Biochemist: Which surface of the target, a RelE/ParE family toxin from a type II toxin-antitoxin system, does this 81-residue minibinder cover?

The target sequence is MRVNWSKAALSQLEKALDFISGQGFIDYAIEVEDGIVSRIENLPENYNIYPIDKYKNGNDGSFRAFEFNEYRVSYRIKKSEIKILRIRHTSRKPLNY

The starting binder is MALSKRERIRRLEREMRAEVERNVRRRSSYREAKRDLRRLLREFNRRNPDPELRNRAGRLYLHMRVLFLIEREEARRRRRR

Backbone model:
């Protein structure tokens, strides 16, 4: 089982880190990236430890999410892969998807 | 005369982009790519004590780590048929 990053999730990560670093918080941006990416890369071994994503409409139990340092990461467990769907700041209005 | 701050950052950017490309081509892990990019950052920071340059180099390093993830995913997609 492998991790598959959606284009949207990568773009959202890039924008989040650009925002944090643009505020002058380079060390914090590195901490956020390391924490998010390490948790994502660990999902093949631990995909069931995070809760079912309450913002996913019609969730069959395969859509899950975790939060780290004010960012919410949404992912889907598929047969041979973990798909990373979106990365959003928790202060933003939650969007159902 | 020493290179301008802008020219020094542009050189670092070119070096880091080449490192990203090499790591994607070699199918490096994210950990390996970070290590190689960090080596370039540490060398740059040793030569450039100016806090402004170090801040700009740090932001570039962070950007290049994400660029590696993006380019790796693009390469993986091209290999799937």
């Amino acid at each position: 089982m492998r991790v598959n990053w959606s284009k949207a999730a990568l773009s959202q990560l890039e924008k989040a880190l650009d925002f944090i670093s643009g505020q002058g918080f380079i060390d914090y941006a590195i901490e956020v990236e390391d924490g998010i990416v390490s948790r994502i890369e660990n999902l093949p071994e631990n995909y069931n430890i995070y809760p079912i994503d309450k913002y996913k409409n019609g969730n069959d139990g395969s859509f899950r999410a975790f939060e780290f340092n004010e960012y919410r990461v949404s992912y889907r467990i598929k047969k041979s892969e973990i798909k990373i769907l979106r990365i959003r700041h928790t202060s933003r209005k939650p969007l159902n998807y | 005369m020493a290179l301008s701050k802008r020219e020094r950052i542009r050189r670092l950017e070119r070096e880091m982009r080449a490192e990203v490309e090499r790591n994607v081509r070699r199918r490096s892990s994210y950990r390996e790519a970070k290590r190689d990019l960090r080596r370039l950052l540490r060398e740059f920071n040793r030569r450039n004590p100016d806090p402004e340059l170090r801040n700009r180099a740090g932001r570039l390093y962070l950007h290049m780590r994400v660029l590696f993830l993006i380019e790796r995913e693009e390469a993986r997609r091209r290999r799937r048929r």

Structural biologist: It covers a helical face, roughly Leu10 to Glu41, and the neighbouring strand around Trp5. The binder's third helix makes most of the contacts, helped by its second. All structures and binding outcomes here are computed from models, not measured.

Biochemist: Does p.Lys34His with p.Gly58Phe bring a gain of affinity?

Structural biologist: No, predicted affinity falls sharply. In the binder's second helix, His34 gives up lysine's salt bridge to target Asp34. In the third, Phe58 adds bulk against target Ser21, Ile26, Ala29 and Ile30. The binder shifts, and its Arg59 leaves Ser21 and Ile26. Either crowding or the lost charge could be responsible.

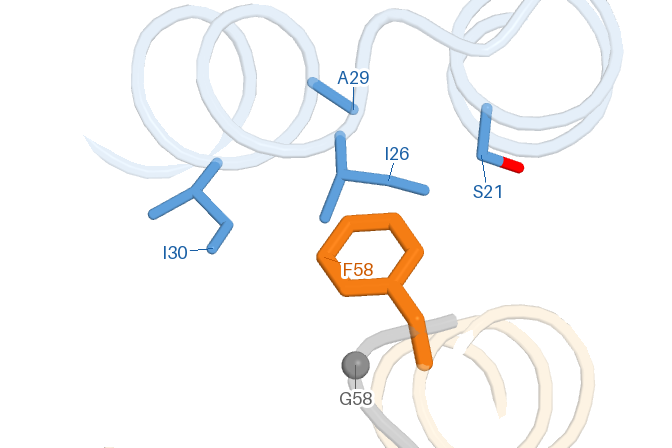
Replacement p.Gly58Phe, with the old residue gray, the new one orange, and target Ser21, Ile26, Ala29 and Ile30 blue. Here and below, any dashes link polar atoms that lie close in one sampled model; the discussion ignores those that don't recur across predictions.

Biochemist: Do p.Arg59Ile and p.Leu62Lys make a weaker binder?

Structural biologist: Yes, a far weaker one is predicted, with no reliable placement on the target. In the parent's third helix, Arg59 rests on target Ser21 and Ile26, and Leu62 nestles among target Leu17, Ala29, Ile30 and Glu33. Burying lysine's charge in that mostly nonpolar patch is probably costly.

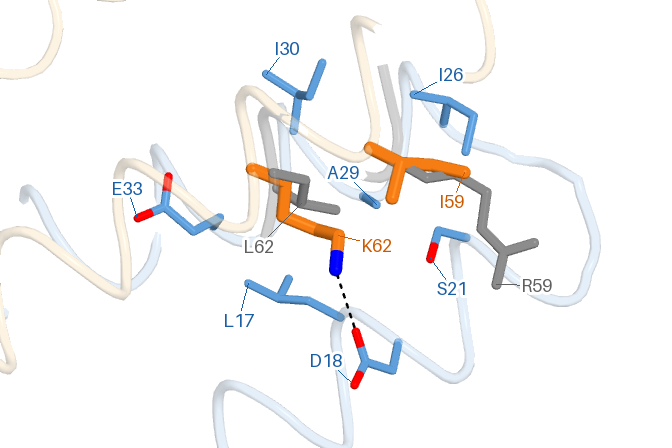
Replacements p.Arg59Ile and p.Leu62Lys, with target Leu17, Ser21, Ile26 and Ile30.

Biochemist: Tell me if p.His63Asn with p.Arg80Glu compromises binding.

Structural biologist: No, predicted binding is intact, though no better, so the parent stays. Binder position 63 only grazes the target either way. Near the binder's C terminus, Glu80 turns a like-charge encounter with target Arg2 into a salt bridge, apparently to little benefit.

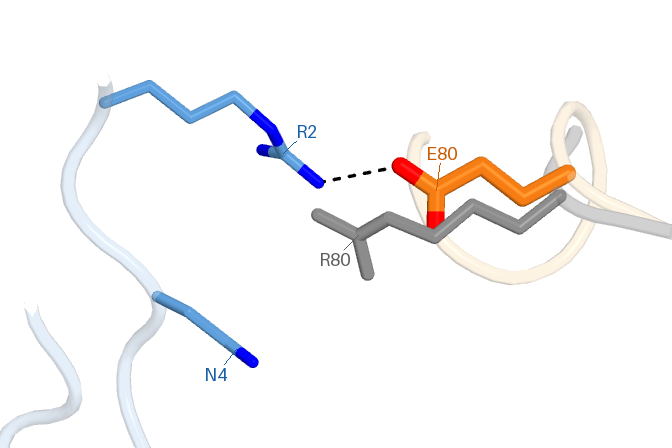
Replacement p.Arg80Glu, with target Arg2 and Asn4.

Biochemist: Are p.Leu69Phe and p.Arg77Trp likely to make the binder stickier?

Structural biologist: No, it is expected to be much less sticky. Binder Leu69 lies against target Trp5, whereas Phe69 meets Leu10 and Val37. Trp77 loses arginine's hydrogen bond to the Trp5 backbone and its contact with target Lys7. Binder Leu62 loses some packing too. Both replacements disturb the hold on the strand, so neither can be singled out.

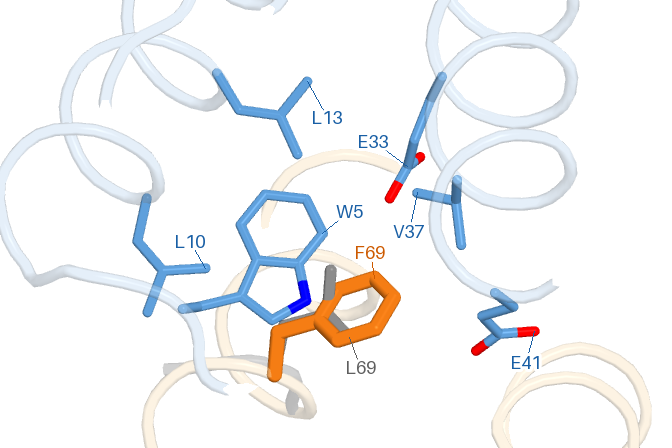
Replacement p.Leu69Phe, with target Trp5, Leu10 and Val37.

Biochemist: Is binding diminished in the mutant with p.Glu73Ala and p.Arg80Phe?

Structural biologist: No, modelled binding is about the same, and the parent is kept. Ala73 gives up most of glutamate's contact with target Trp5 and Leu10, while Phe80 leans on target Arg2. Either binder Glu73 contributes little or the phenylalanine compensates.

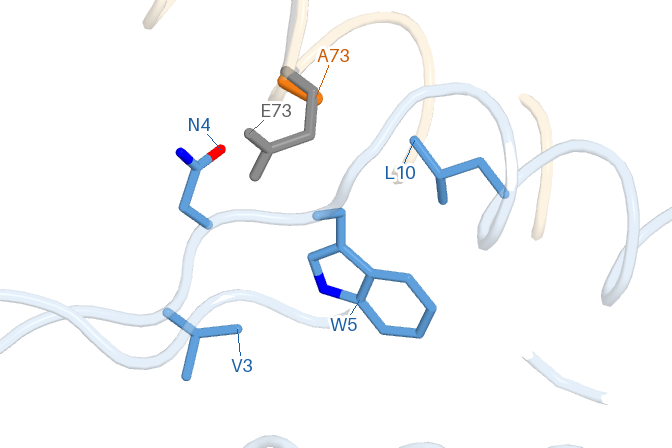
Replacement p.Glu73Ala, with target Trp5 and Leu10.

Biochemist: Is p.Leu62Glu with p.Glu73Pro a gain-of-affinity pair?

Structural biologist: No, predicted affinity drops greatly, and no dependable complex emerges. Glu62 would put a negative charge into leucine's nonpolar seat beside target Glu33. Pro73, lacking a backbone amide hydrogen, could distort the binder's helix opposite target Trp5.

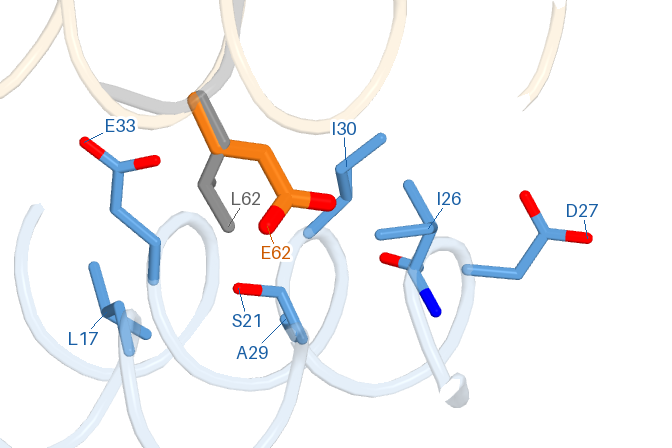
Replacement p.Leu62Glu laid onto the parent's pose, with target Leu17, Ala29, Ile30 and Glu33.

Biochemist: Do p.Leu62His and p.Leu69Trp weaken the binder?

Structural biologist: Yes, greatly, in the prediction, and its position becomes uncertain. Histidine brings a polar ring to the patch around target Ile30, and tryptophan needs much more room than leucine beside target Trp5. Either might spoil the fit.

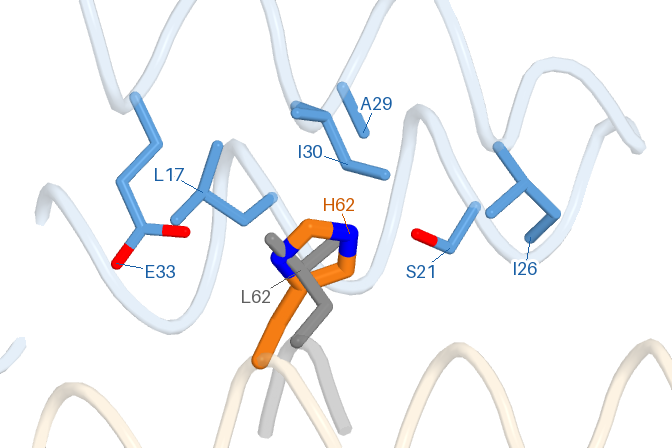
Replacement p.Leu62His, with target Leu17, Ala29, Ile30 and Glu33.

Biochemist: Tell me if p.Leu62Phe with p.Arg76Gln compromises binding.

Structural biologist: Yes, modelled binding is badly compromised. Phe62 keeps target Ala29 and Ile30 but trades Leu17 and Glu33 for Ser21 and Ile26. Farther along, binder Glu73 and Arg77 lose their packing against target Leu10 and Lys7. Position 76 only brushes target Val3 either way, so I suspect the ring: nonpolar character at 62 may not suffice without the shape.

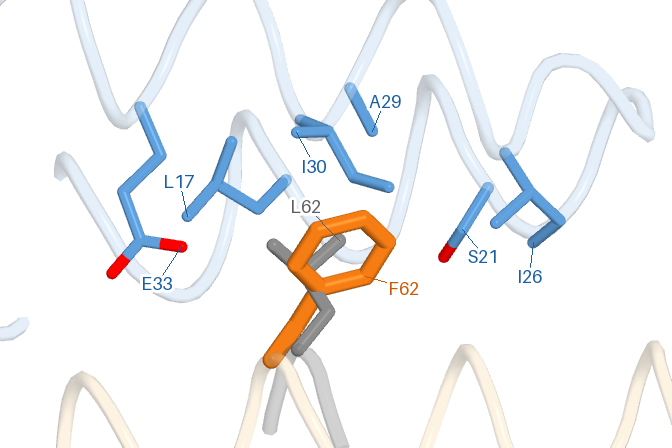
Replacement p.Leu62Phe, with target Ser21, Ile26, Ala29 and Ile30.

Biochemist: Is p.Leu62Lys with p.Arg65Leu likely to be stickier?

Structural biologist: No, it is predicted to be far less sticky, with no trustworthy docking. Lysine again puts charge where leucine fits, and Leu65 cannot form arginine's salt bridges to target Glu33 and Asp34. Both Lys62 mutants fare alike, which casts suspicion on the lysine.

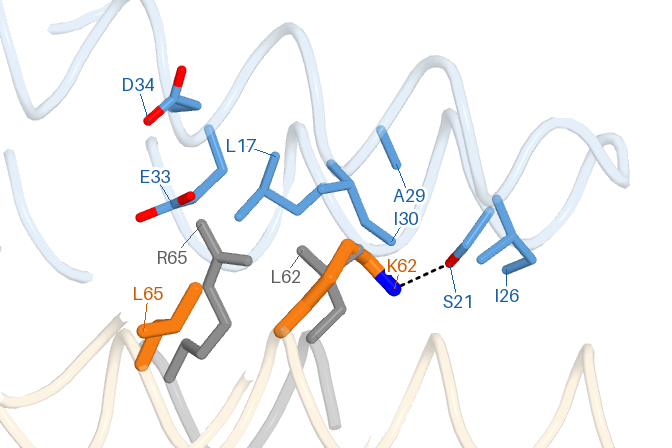
Replacements p.Leu62Lys and p.Arg65Leu, with target Ile30, Glu33 and Asp34.

Biochemist: Is binding diminished with p.Glu73Val and p.Arg77Leu?

Structural biologist: Yes, computed binding is greatly diminished. Val73 scarcely reaches target Trp5 and Leu10, and Leu77 loses arginine's hold on the Trp5 backbone and Lys7. A new hydrogen bond from binder His63 to target Glu14 does not make up for it. Since alanine appears tolerable at 73, losing Arg77 is the likelier cause, though valine also suits helices poorly.

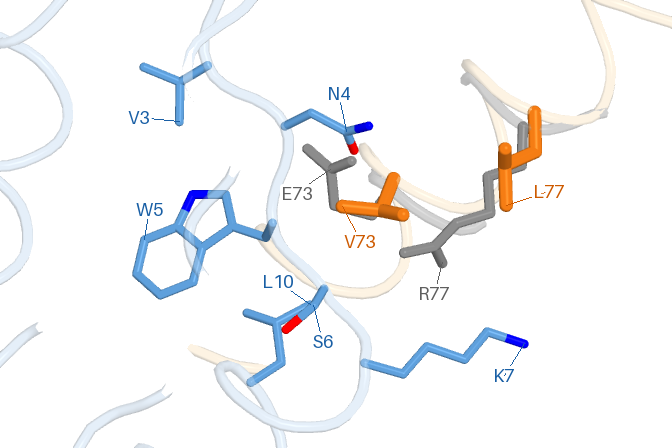
Replacements p.Glu73Val and p.Arg77Leu, with target Trp5, Lys7 and Leu10.

Biochemist: Do p.Leu69Pro and p.Glu74Arg raise affinity?

Structural biologist: No, predicted affinity is much lower, and the binding geometry is unresolved. Binder Glu74 has no lasting target contact to lose. Proline at 69 removes the leucine that meets target Trp5 and probably disrupts the third helix.

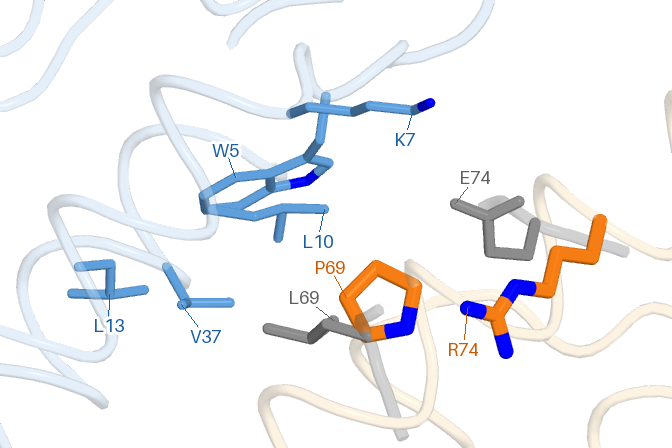
Replacements p.Leu69Pro and p.Glu74Arg, with target Trp5, Lys7, Leu10 and Val37.

Biochemist: Do p.Asn55Ala and p.Glu73Asp make a weaker binder?

Structural biologist: Yes, much weaker in the model. Binder position 55 skims target Ile26 before and after. The shorter Asp73 keeps target Leu10 but loses Trp5, and binder Arg77 slips off target Lys7. Aspartate's low helix propensity may matter, since contacts alone hardly explain the contrast with Ala73.

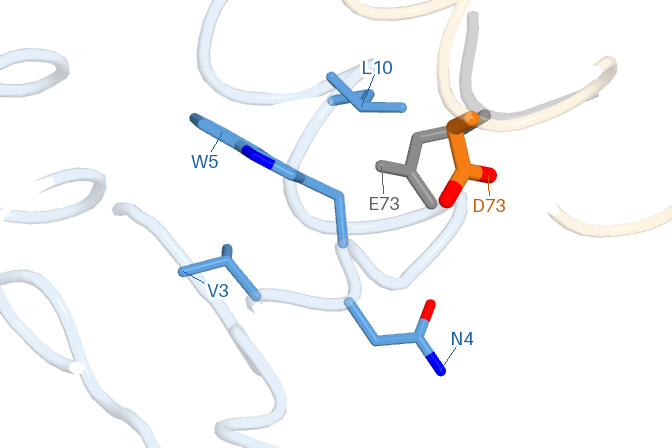
Replacement p.Glu73Asp, with target Trp5 and Leu10.

Biochemist: Tell me if p.Arg59Tyr with p.Arg77Lys compromises binding.

Structural biologist: Yes, predicted binding suffers, though less severely. Tyr59 makes only glancing contact with target Ser21 and Ile26, and Lys77 keeps the charge but not the hold on the target's strand. Binder Leu62 and Leu69 gain some packing, while Val66 loses target Glu14. Positive charge alone seems unable to preserve Arg77's contacts.

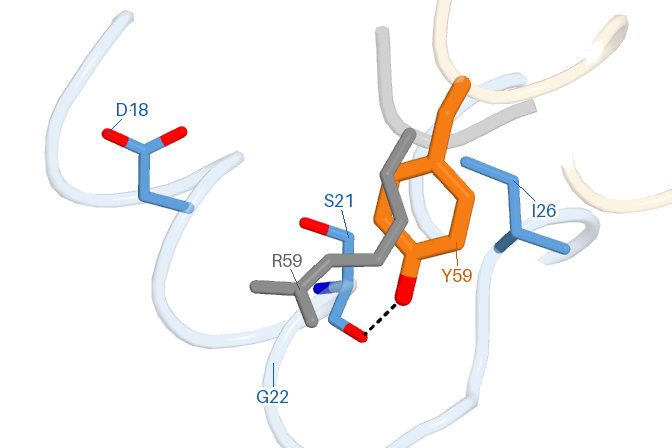
Replacement p.Arg59Tyr, with target Ser21 and Ile26.

Biochemist: Should p.Lys34Leu and p.Leu62Tyr make it stickier?

Structural biologist: No, it is expected to be far less sticky, and no convincing arrangement appears. Binder Leu34 cannot pair with target Asp34, and tyrosine may be too large for leucine's place beside target Ala29 and Ile30.

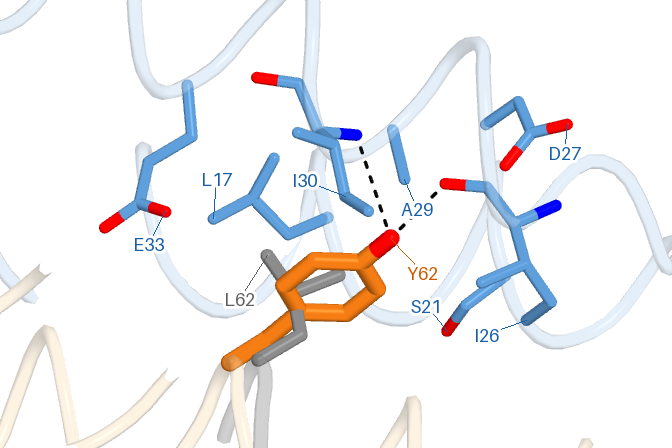
Replacement p.Leu62Tyr, with target Leu17, Ala29, Ile30 and Glu33.

Biochemist: Is binding diminished with p.Asn55Arg and p.His63Lys?

Structural biologist: No, predicted binding is enhanced, and this mutant becomes the parent. Early in the third helix, the longer Arg55 settles against target Ile26. Lys63 only just reaches target Asp18, but offers a complementary charge. Binder Arg59 gains hydrogen bonds to target Ser21 and the Asp18 backbone. The Ser21 bond also appears in the Asn63 mutant without benefit, so it is unlikely to be the whole explanation.

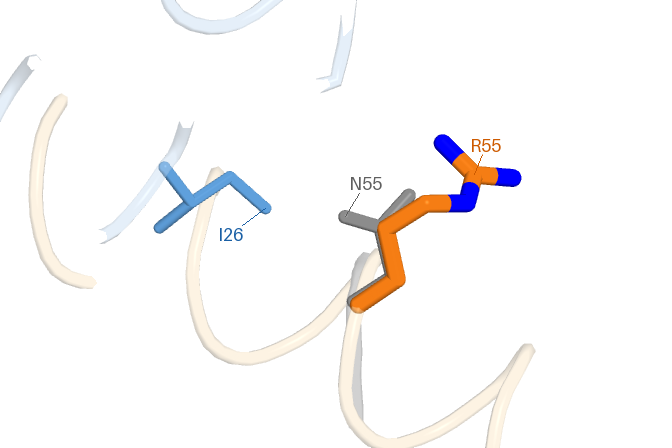
Replacement p.Asn55Arg, with target Ile26.

Biochemist: Does p.Val66Tyr with p.Arg80Asp bring a gain of affinity?

Structural biologist: No, predicted affinity falls far below the new parent's. Tyr66 keeps valine's contact with target Glu14, hydrogen-bonds to it and reaches Leu10, while Asp80 pairs with target Arg2. Binder Arg59 moves its backbone hydrogen bond from target Asp18 to Ser21. These contacts do not explain the loss, though tyrosine's bulk is a possibility.

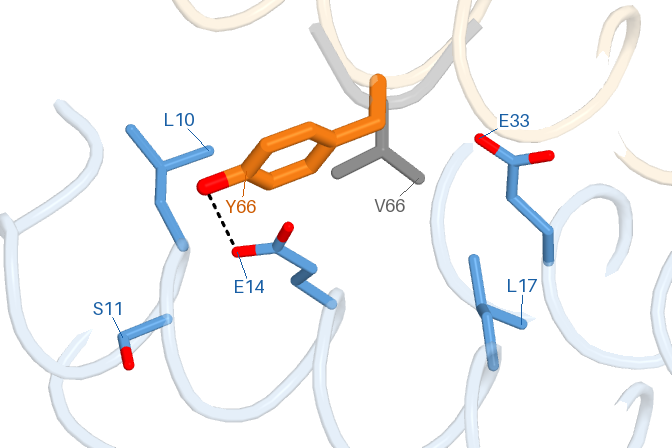
Replacement p.Val66Tyr, with target Leu10 and Glu14.

Biochemist: Do p.Met16Leu and p.Arg54His weaken the binder?

Structural biologist: No, modelled binding is essentially unchanged, and neither is carried forward. These positions, in the binder's first and third helices, make no persistent target contact before or after.

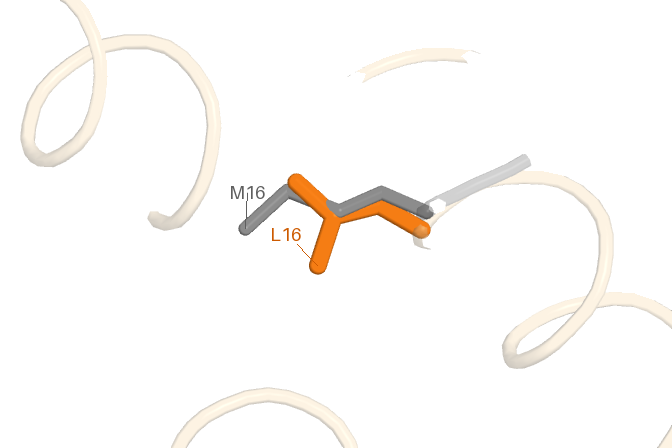
Replacement p.Met16Leu, with no target residue near enough to draw.

Biochemist: Tell me if p.Arg65Val with p.Glu73Gln compromises binding.

Structural biologist: It doesn't; predicted binding strengthens, making this the parent. Val65 still touches target Glu33 but gives up the salt bridges to Glu33 and Asp34. Binder Tyr30 gains packing against target Glu33, Ser38 and Glu41, while Leu62 loses target Leu17. Gln73, whose amide can donate hydrogen bonds as glutamate cannot, bonds to target Asn4 and the Trp5 backbone. Binder Arg77 loses its own bond to that backbone, so glutamine may be taking over. Either replacement could drive the gain.

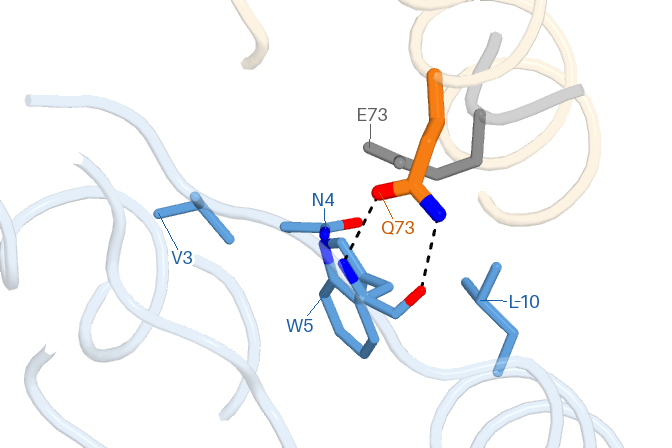
Replacement p.Glu73Gln, with target Asn4 and Trp5.

Biochemist: Are p.Arg42Lys and p.Arg59Gln likely to make it stickier?

Structural biologist: No, the prediction is about the same, so the parent stays. Position 42, in the binder's second helix, has no stable target contact. Gln59 still touches target Ser21 but loses the hydrogen bond, and both it and binder Arg55 come off target Ile26. Those contacts seem dispensable here.

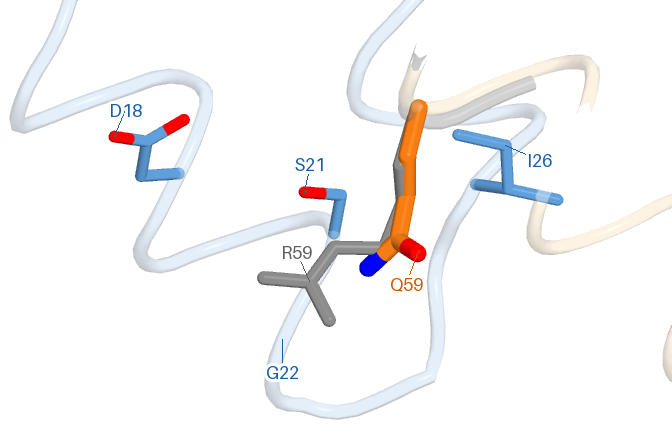
Replacement p.Arg59Gln, with target Ser21 and Ile26.

Biochemist: Which design comes out best overall?

Structural biologist: The one carrying p.Asn55Arg, p.His63Lys, p.Arg65Val and p.Glu73Gln. It is predicted to bind far better than the starting binder, with a confidently modelled interface.

Its sequence is MALSKRERIRRLEREMRAEVERNVRRRSSYREAKRDLRRLLREFNRRNPDPELRRRAGRLYLKMVVLFLIERQEARRRRRR

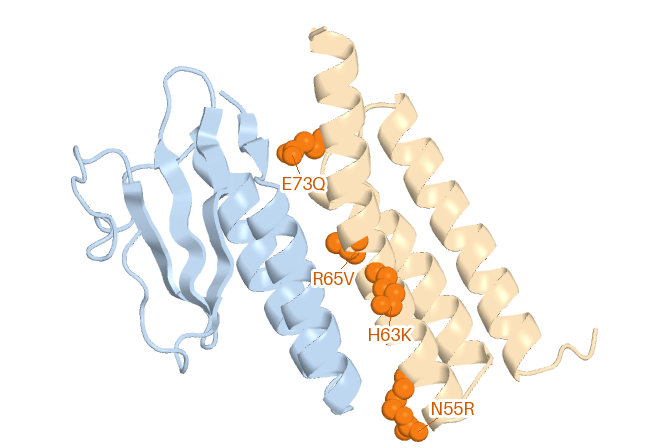
The whole final complex, with the target pale blue, the binder pale orange and side chains that differ from the start as orange spheres.

Biochemist: What does this target want from a binder?

Structural biologist: The predictions favor a row of modest aliphatic side chains: binder Leu62 against target Ala29 and Ile30, Val65 against Glu33, Val66 against Leu13 and Glu14, Leu69 against Trp5 and Val37, and Ile70 against Leu10. Around them, binder Tyr30 hydrogen-bonds to target Glu33, and binder Lys34, Lys63 and Arg72 pair with the target's acidic residues. They also favor a hydrogen-bond partner for the target's Trp5 backbone, first Arg77 and then Gln73, and perhaps a long side chain at 55. Binder position 80 appears tolerant.

They disfavor charges or rings at binder position 62, aromatic bulk at 58, 66 or 69, proline in the third helix, and losing Lys34 or the hold on the strand. Because the replacements all come in pairs, each single-position preference remains an inference.